# Mutations in a nanobody designed against a putative transcriptional regulator from Bacillota

Target, a putative transcriptional regulator from Bacillota (possibly a single domain): MKELYSIGETAKLMGISVQTLRNYSNLQLLKPQYIDDYTGYRYYSFKQFHYIDRIKYLRSLGLSLSEIEEILDDGKPDKMLSYLELQEKRIAEELNKLRETYEDIKWYIGYFEHLNEYHFDNIPYVLKFDTRYIMYVNHFEDDTVETVETRLAGLKNKQDLKYRRQYGYIADFDNLIKKKFVPQKYFIYLKEKPTKEADWFMELPAGEYLCFRGKICTDDWNPSMVAAYFKDHKKPTYVIANEHEDNLSEYHECPYEIQTLIKKSE

Starting nanobody (VHH), numbered sequentially along the chain: EVQLVESGGGLVQAGGSLRLFCAASGFTFDTILEAWLRQAPGKRREWVALITRSGNTYYADSVKDRFTISRDNAKNTVSLQMNSLKPEDTAIYFCARLELFTPPLWGQGTQVTVSS

Computed backbone of the complex, before any changes:
Amino acid sequence: MKELYSIGETAKLMGISVQTLRNYSNLQLLKPQYIDDYTGYRYYSFKQFHYIDRIKYLRSLGLSLSEIEEILDDGKPDKMLSYLELQEKRIAEELNKLRETYEDIKWYIGYFEHLNEYHFDNIPYVLKFDTRYIMYVNHFEDDTVETVETRLAGLKNKQDLKYRRQYGYIADFDNLIKKKFVPQKYFIYLKEKPTKEADWFMELPAGEYLCFRGKICTDDWNPSMVAAYFKDHKKPTYVIANEHEDNLSEYHECPYEIQTLIKKSE
Amino acid sequence: EVQLVESGGGLVQAGGSLRLFCAASGFTFDTILEAWLRQAPGKRREWVALITRSGNTYYADSVKDRFTISRDNAKNTVSLQMNSLKPEDTAIYFCARLELFTPPLWGQGTQVTVSS
Repeated sequence: MKELYSIGETAKLMGISVQTLRNYSNLQLLKPQYIDDYTGYRYYSFKQFHYIDRIKYLRSLGLSLSEIEEILDDGKPDKMLSYLELQEKRIAEELNKLRETYEDIKWYIGYFEHLNEYHFDNIPYVLKFDTRYIMYVNHFEDDTVETVETRLAGLKNKQDLKYRRQYGYIADFDNLIKKKFVPQKYFIYLKEKPTKEADWFMELPAGEYLCFRGKICTDDWNPSMVAAYFKDHKKPTYVIANEHEDNLSEYHECPYEIQTLIKKSE
Repeated sequence: EVQLVESGGGLVQAGGSLRLFCAASGFTFDTILEAWLRQAPGKRREWVALITRSGNTYYADSVKDRFTISRDNAKNTVSLQMNSLKPEDTAIYFCARLELFTPPLWGQGTQVTVSS
């Protein structure tokens, strides 16, 4: 057996970089067995490979070099267990964050697929929704876009809730069918039903909705076909106007999806 | 899979009548309503008549009392009887079908031209 291995030979055999080995030495985690006084070359013994393997395996579990130093200096199982339990909690939290990001991406894929699919001129369509949850502020007659949006933003910042990044209005149905948009509430969707009762919370009923798209802040929308349908069907008390902003275009002529309940689910 | 095909269009003199047909091919399920729409040159598409699942009919003011929508479930067709035609009725006429959980279905259209 070789008595000593160069830093390059050690790095190759142990599957780590030369720079990593130098860092171990600089941090006092593992000093070379021998340093040549004239050349400065660093050499490692075969016994030291066990130490490198321990550091490498603990690093693969996500522990910092300072945490590894404390574990190896202590030498007792209790400290190892304590740091492993902390790392278990950190990794569980990261997994949950990644799961949430994955679900958000899936939702955005569906959102943009819907924007591309449902843009028919003056022809409504039918959608089915599960129960939906919103956080809202009231929309007063003298509100501007800025005042109502600022009020909702302030409310959001006071709460520790999970939001779905989609905004909208609750508006008056009787005025809508006369081509008059009269907003009553401005809202953001929630991912989950809140656990505490709140004045700002509302459920939107599950069911089938007769929907159409329009630029309700302009003259470019037409409720007349929906109005004709409801002459002989139970009228909803309000309508839902979902903002269908593509986040890529100019903001000032945002289309909305107007949703009118036609059949409530249980 | 489901295709809508309009027929019955053509040239007619003012005061005349025409009957349009809309045939559906393929399997249909859970229709909410069926409608006729039209598009005149340079204008937006507008609805003219609709029939609901329960058989109730509704008309745009411009065609009320002149046009009649009807449905034949056995033949899977919807028709539009157009009486007392005016030059203003000149347009491409489309049938449409609103079904659950799908985008609206509609056809290629049929030309109606009313001469004075």

All structures, and the binding effects inferred from them, are computed rather than measured.

## 1. Y58H

The first candidate carries Y58H in CDR2, and its predicted affinity rises far above that of the starting design. Y58 lies against target A228, K231 and D232 and hydrogen-bonds to D232. Histidine keeps that bond and the packing with A228 and K231, and adds a hydrogen bond to the backbone of A228. Its smaller ring, with two nitrogens, probably suits the polar groups at this end of the target helix. Binder F101 also gains contact with target L127, and the candidate becomes the template.

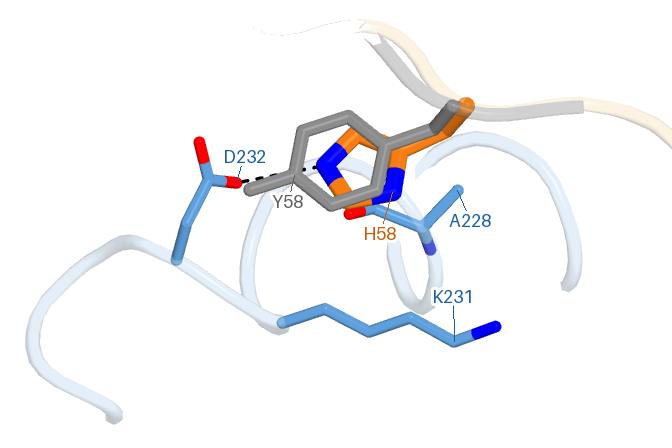
Y58H beside target A228, K231 and D232, with the old side chain in gray, the new one in orange and target residues in blue. Each close-up shows one of several predicted models, with close polar atoms joined by dashes; some don't hold up in repeat predictions, and the text doesn't count them.

## 2. A35D and L100F

Combining A35D in CDR1 with L100F in CDR3 gives a large predicted loss. In the template, A35 only grazes target M225, while L100 rests against target V126 and E208. The candidate cannot be placed reliably on the target, so its contacts are unknown. A charge buried near methionine or an oversized ring at position 100 could be responsible, and neither mutation is kept.

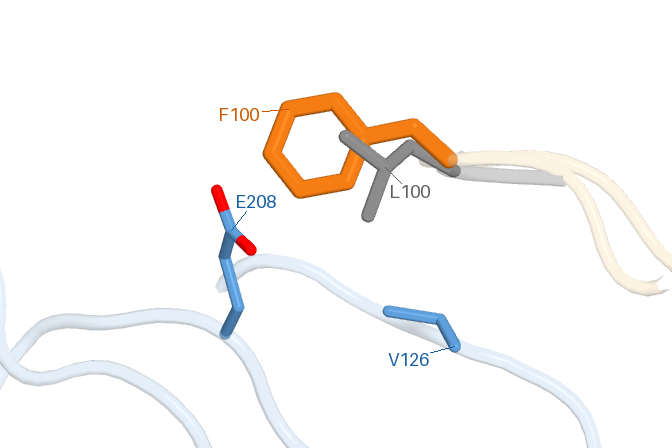
L100F overlaid on the template's pose, with target V126 and E208.

## 3. L50V

With L50V in CDR2, the candidate scores far below the template. Valine still meets target M225, as leucine does, but the surrounding interface shifts. Binder W47 loses target A228, binder T52 loses target H233, and binder H58 no longer hydrogen-bonds to target D232. New contacts from binder L33 to M225 and binder S54 to D232 do not compensate. The shorter, β-branched side chain seems to change how CDR2 sits on the helix, and L50 stays.

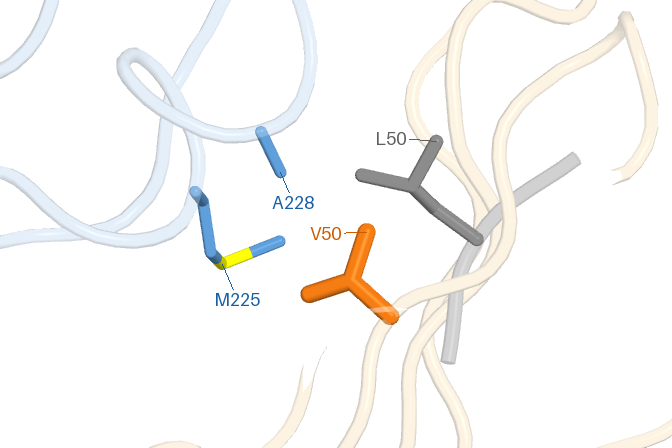
L50V with target M225 and A228.

## 4. L33R

Predicted affinity falls sharply with the CDR1 mutation L33R. Leucine lies against target Y229, whereas the arginine candidate yields no dependable model of the complex. A long, charged side chain is probably hard to accommodate on this largely nonpolar patch, where it would have to shed water. The template keeps L33.

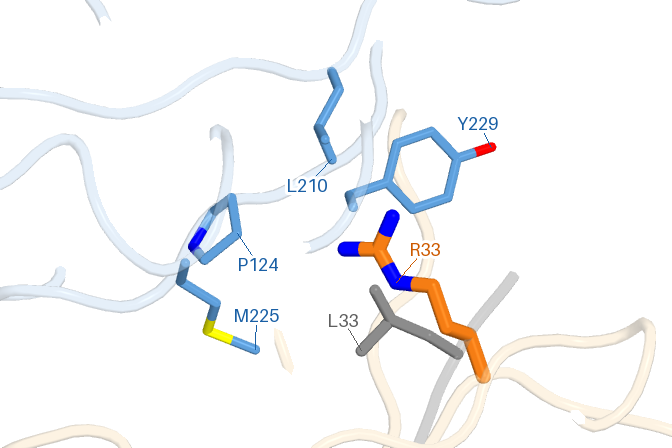
L33R overlaid on the template's pose, with target P124, L210, M225 and Y229.

## 5. L33D and L98S

The candidate carrying L33D in CDR1 and L98S in CDR3 is predicted to bind far worse. In the template, L33 contacts target Y229 and L98 contacts target P124. With both replaced by shorter, polar residues, the binding mode is uncertain. Loss of hydrophobic packing is a plausible cause, although the share of each mutation is unknown. Both are dropped.

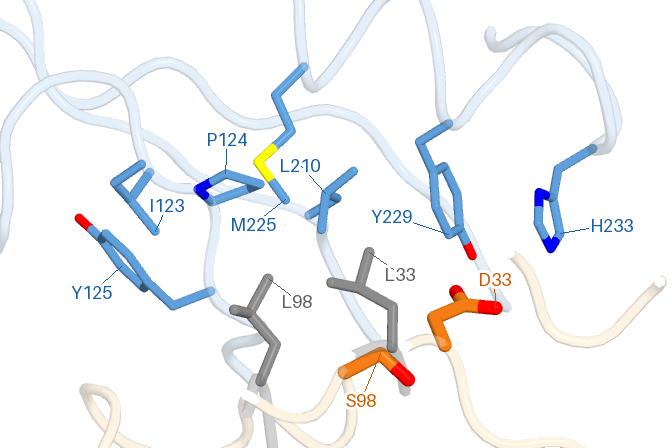
L98S and L33D with target I123, P124, Y125, L210, M225, Y229 and H233.

## 6. H58N and L100R

H58N in CDR2 and L100R in CDR3 together leave predicted affinity about the same. Asparagine preserves the packing and backbone hydrogen bond with target A228, but gives up target K231 and the bond to target D232. Arginine retains leucine's contacts with target V126 and E208 and adds a salt bridge to E208. A loss at one site may offset a gain at the other, or both effects may be small. The template is unchanged.

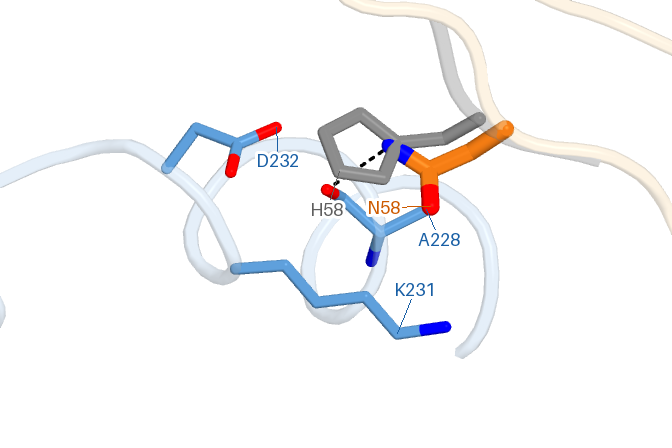
H58N with target A228, K231 and D232.

## 7. N56G

The CDR2 mutation N56G scores about level with the template. N56 sits against target D232 and hydrogen-bonds to it, while glycine hardly reaches it. Binder F101 also loses a backbone hydrogen bond with target V126 and its contact with target L127. These interactions appear to add little, perhaps in part because an exposed hydrogen bond competes with water. The mutation is not carried forward.

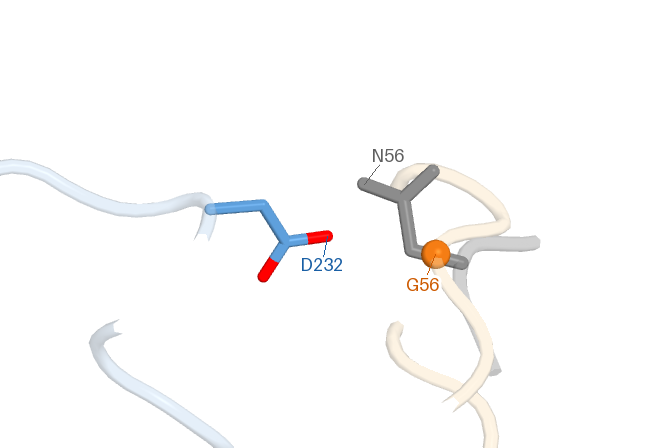
N56G with target D232.

## 8. L98F and P103R

Two CDR3 mutations, L98F and P103R, produce a predicted loss. Phenylalanine extends the reach of position 98 from target P124 to I123 and M225 as well, and arginine meets target E117 and Y118, as proline does. Binder I32 gains target I262, but binder F101 loses its backbone hydrogen bond with target V126 and its packing with target L127 and E208. The pair may disturb the seating of CDR3 by more than the new contacts repay, and neither mutation is adopted.

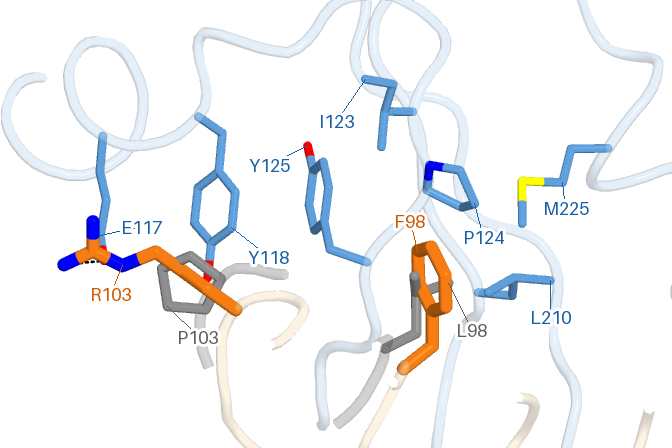
L98F and P103R with target E117, Y118, I123, P124, Y125, L210 and M225.

## 9. S54D and L100R

With S54D in CDR2 and L100R in CDR3, the candidate is predicted to bind better. S54 has no consistent partner, and aspartate only brushes target H233. At position 100, leucine's packing with target V126 and E208 gives way to a salt bridge with E208, although arginine also comes near the positive charge of target K263. Binder N56 loses its hydrogen bond to target D232. The salt bridge is a plausible source of the gain, but neither mutation is tested alone. Both join H58 in the new template.

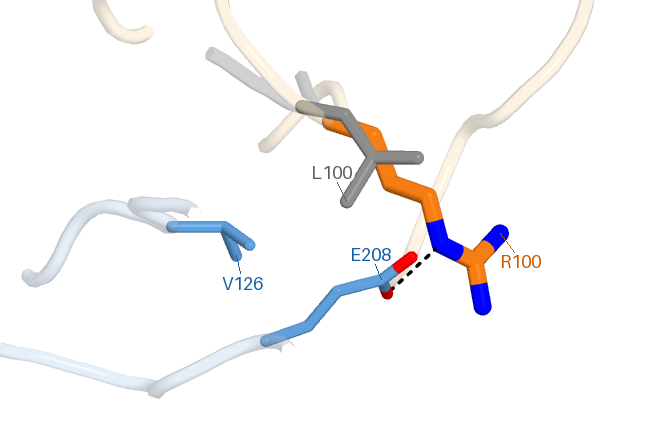
L100R with target V126 and E208.

## 10. L50Y and R100H

Pairing L50Y in CDR2 with R100H in CDR3 makes predicted affinity fall steeply. The template has L50 against target M225 and R100 paired with target E208, whereas the candidate has no trustworthy placement. Tyrosine may be too bulky for the space beside M225, and histidine, shorter and mostly uncharged, is unlikely to sustain the salt bridge. Either could explain the result, and the template stands.

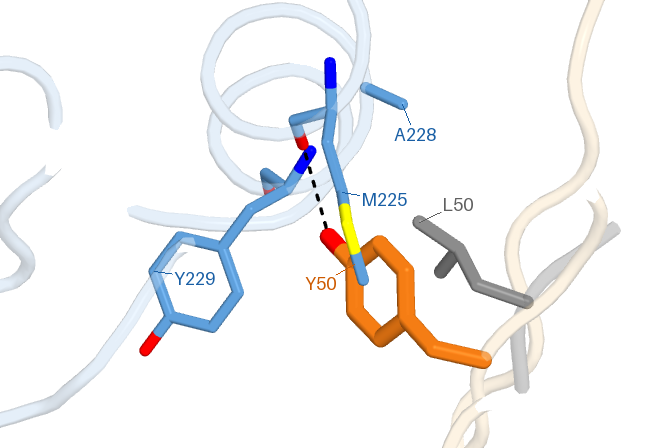
L50Y with target M225, A228 and Y229.

## 11. L33Q and N56R

The candidate with L33Q in CDR1 and N56R in CDR2 scores far below the template. Before mutation, L33 makes only glancing contact with target M225 and Y229, and N56 rests on target D232. Afterwards the complex is too uncertain to interpret. This echoes the earlier polar replacements of L33 and suggests that leucine matters more than its light contacts imply, although N56R may contribute. Neither mutation is kept.

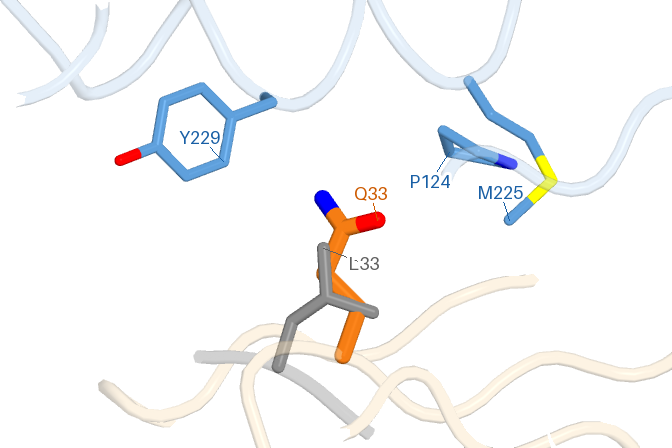
L33Q with target P124, M225 and Y229.

## 12. H58A and P104D

H58A in CDR2 together with P104D in CDR3 brings a large predicted loss, and no reliable binding mode emerges. Alanine cannot reproduce histidine's side-chain hydrogen bonds to target A228 and D232. Aspartate puts a charge where proline fits against target F120, I123 and Y125. Both changes look chemically unfavorable, but their effects cannot be separated, and both are discarded.

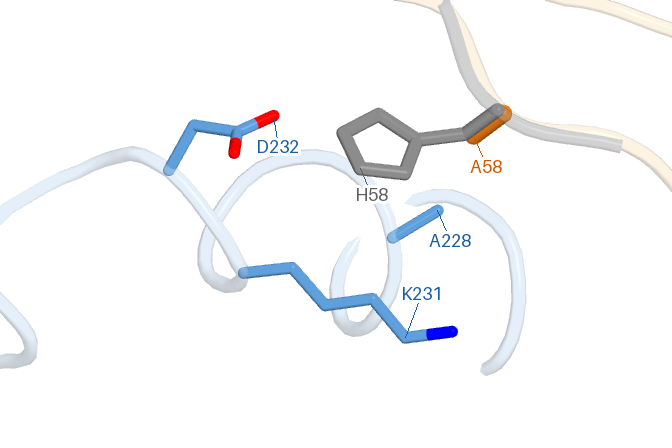
H58A overlaid on the template's pose, with target A228, K231 and D232.

## 13. L98F

On its own, the CDR3 mutation L98F leaves predicted affinity essentially unchanged. The ring again adds target I123 and M225 to the contact with P124, but binder P104 loses target I123 and Y125. The extra bulk seems to redistribute packing without improving it, and L98 is retained. This points toward P103R, or the combination, as the cause of the loss in candidate 8, although the templates differ.

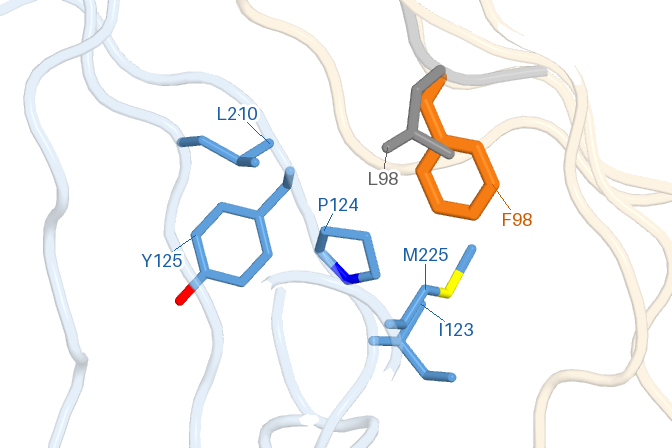
L98F with target I123, P124, Y125, L210 and M225.

## 14. L50M and D54T

The CDR2 pair L50M and D54T is predicted to bind about as well as the template. Methionine keeps leucine's contact with target M225 and also reaches target A228 and Y229, while threonine loses aspartate's faint contact with target H233. Unless the two effects cancel, position 50 accepts a flexible hydrophobic residue of leucine's size, and position 54 does not need a charge. The template stays as it is.

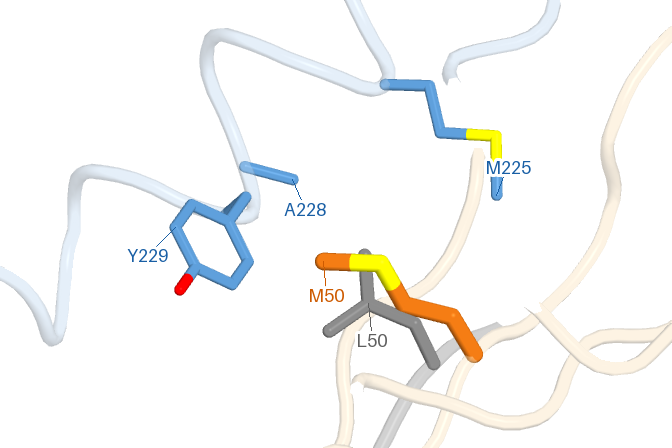
L50M with target M225, A228 and Y229.

## 15. P104N

Introducing P104N into CDR3 causes a large fall in predicted affinity. Proline nestles against target F120, I123 and Y125, and with asparagine the nanobody's position on the target is unresolved. Proline probably supplies both a nonpolar surface for this cluster and a backbone constraint that shapes the loop. Asparagine offers neither, and P104 remains.

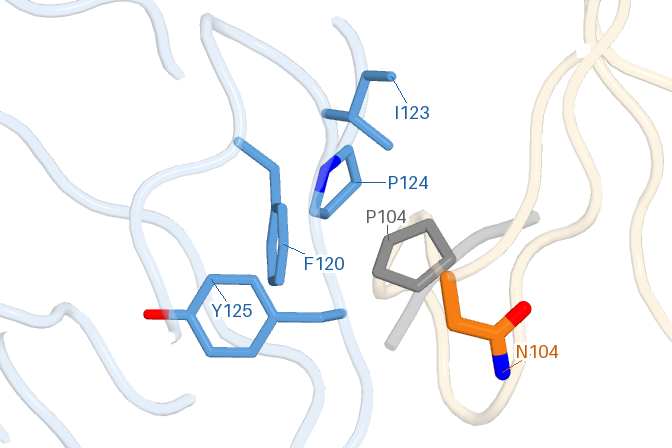
P104N overlaid on the template's pose, with target F120, I123, P124 and Y125.

## 16. D54P and P104I

With D54P in CDR2 and P104I in CDR3, the candidate is predicted to bind far worse. Position 54 still just grazes target H233. Isoleucine keeps target I123 but loses the aromatic target residues F120 and Y125. Binder N56 regains its hydrogen bond to target D232 and binder L98 picks up Y125, without making up the difference. Hydrophobicity alone seems insufficient at position 104, although the new proline could also strain CDR2. Both mutations are dropped.

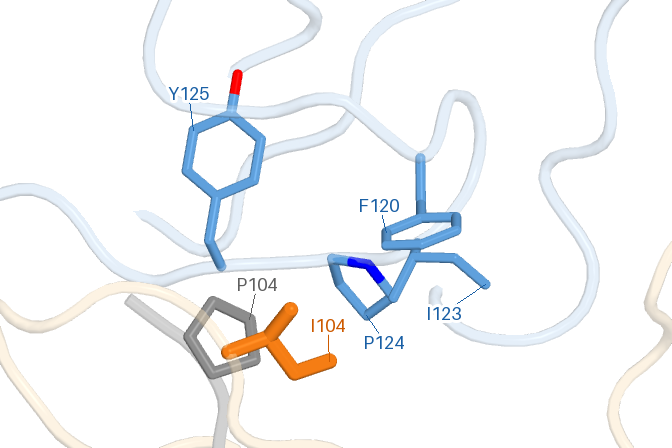
P104I with target F120, I123, P124 and Y125.

## 17. N56K

N56K in CDR2 gives no appreciable predicted gain or loss. Lysine lies against target D232, as asparagine does, and no salt bridge appears despite the opposite charges. Together with the glycine result, this suggests that the interface depends little on this side chain. The mutation is not adopted.

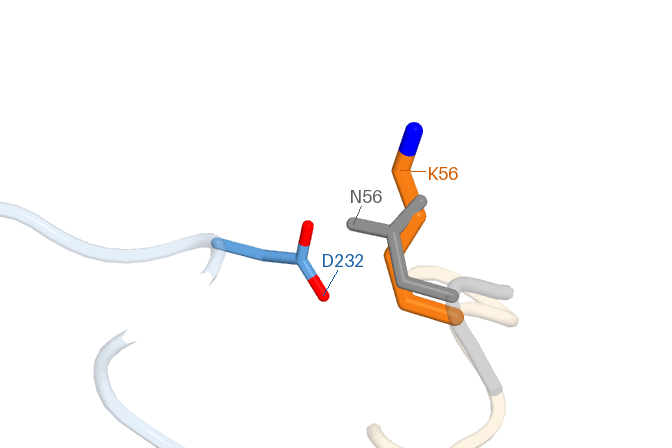
N56K with target D232.

## Final design and target preferences

The best design is candidate 9, which carries S54D, Y58H and L100R. It is predicted to bind far better than the starting nanobody, and its interface is modelled with moderate confidence.

Final nanobody: EVQLVESGGGLVQAGGSLRLFCAASGFTFDTILEAWLRQAPGKRREWVALITRDGNTHYADSVKDRFTISRDNAKNTVSLQMNSLKPEDTAIYFCARLERFTPPLWGQGTQVTVSS

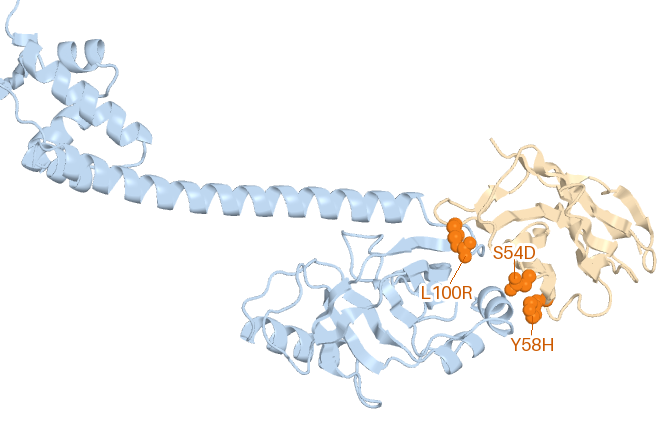
The final complex, with the target in pale blue, the binder in pale orange and the side chains introduced by S54D, Y58H and L100R as orange spheres.

The predictions favor a binder that covers two neighboring, largely hydrophobic surfaces. On the target loop and strand from Y118 to K128, binder L98, F101, P103 and P104 provide the CDR3 packing, while framework L37 and W106 meet target I123. On the target helix from S224 to K231, binder I32, W47, L50 and H58 make the main contacts. Of these, I32, L37, W47, F101 and W106 are never mutated, so their importance is inferred from contacts alone.

Polar groups are favored at the edges, where they find partners. Histidine at binder position 58, hydrogen-bonded to target D232 and the A228 backbone, gives the only predicted gain traceable to a single mutation. Arginine at position 100 pairs with target E208 and is favored in combination with D54, and the unmutated binder R44 forms salt bridges with target D121 and D220. Binder position 56, and possibly 54, allows some variation.

At the center, the predictions favor proline at binder position 104, leucine at 33, leucine or methionine at 50, and leucine or phenylalanine at 98. They argue against polar or charged residues at 33 and 104 and against shortening L50 to valine. A35D, L50Y, H58A, L98S, L100F, R100H and P103R also merit caution, although each is seen only alongside another mutation. On this target, additional contacts are not expected to raise affinity when they displace existing ones.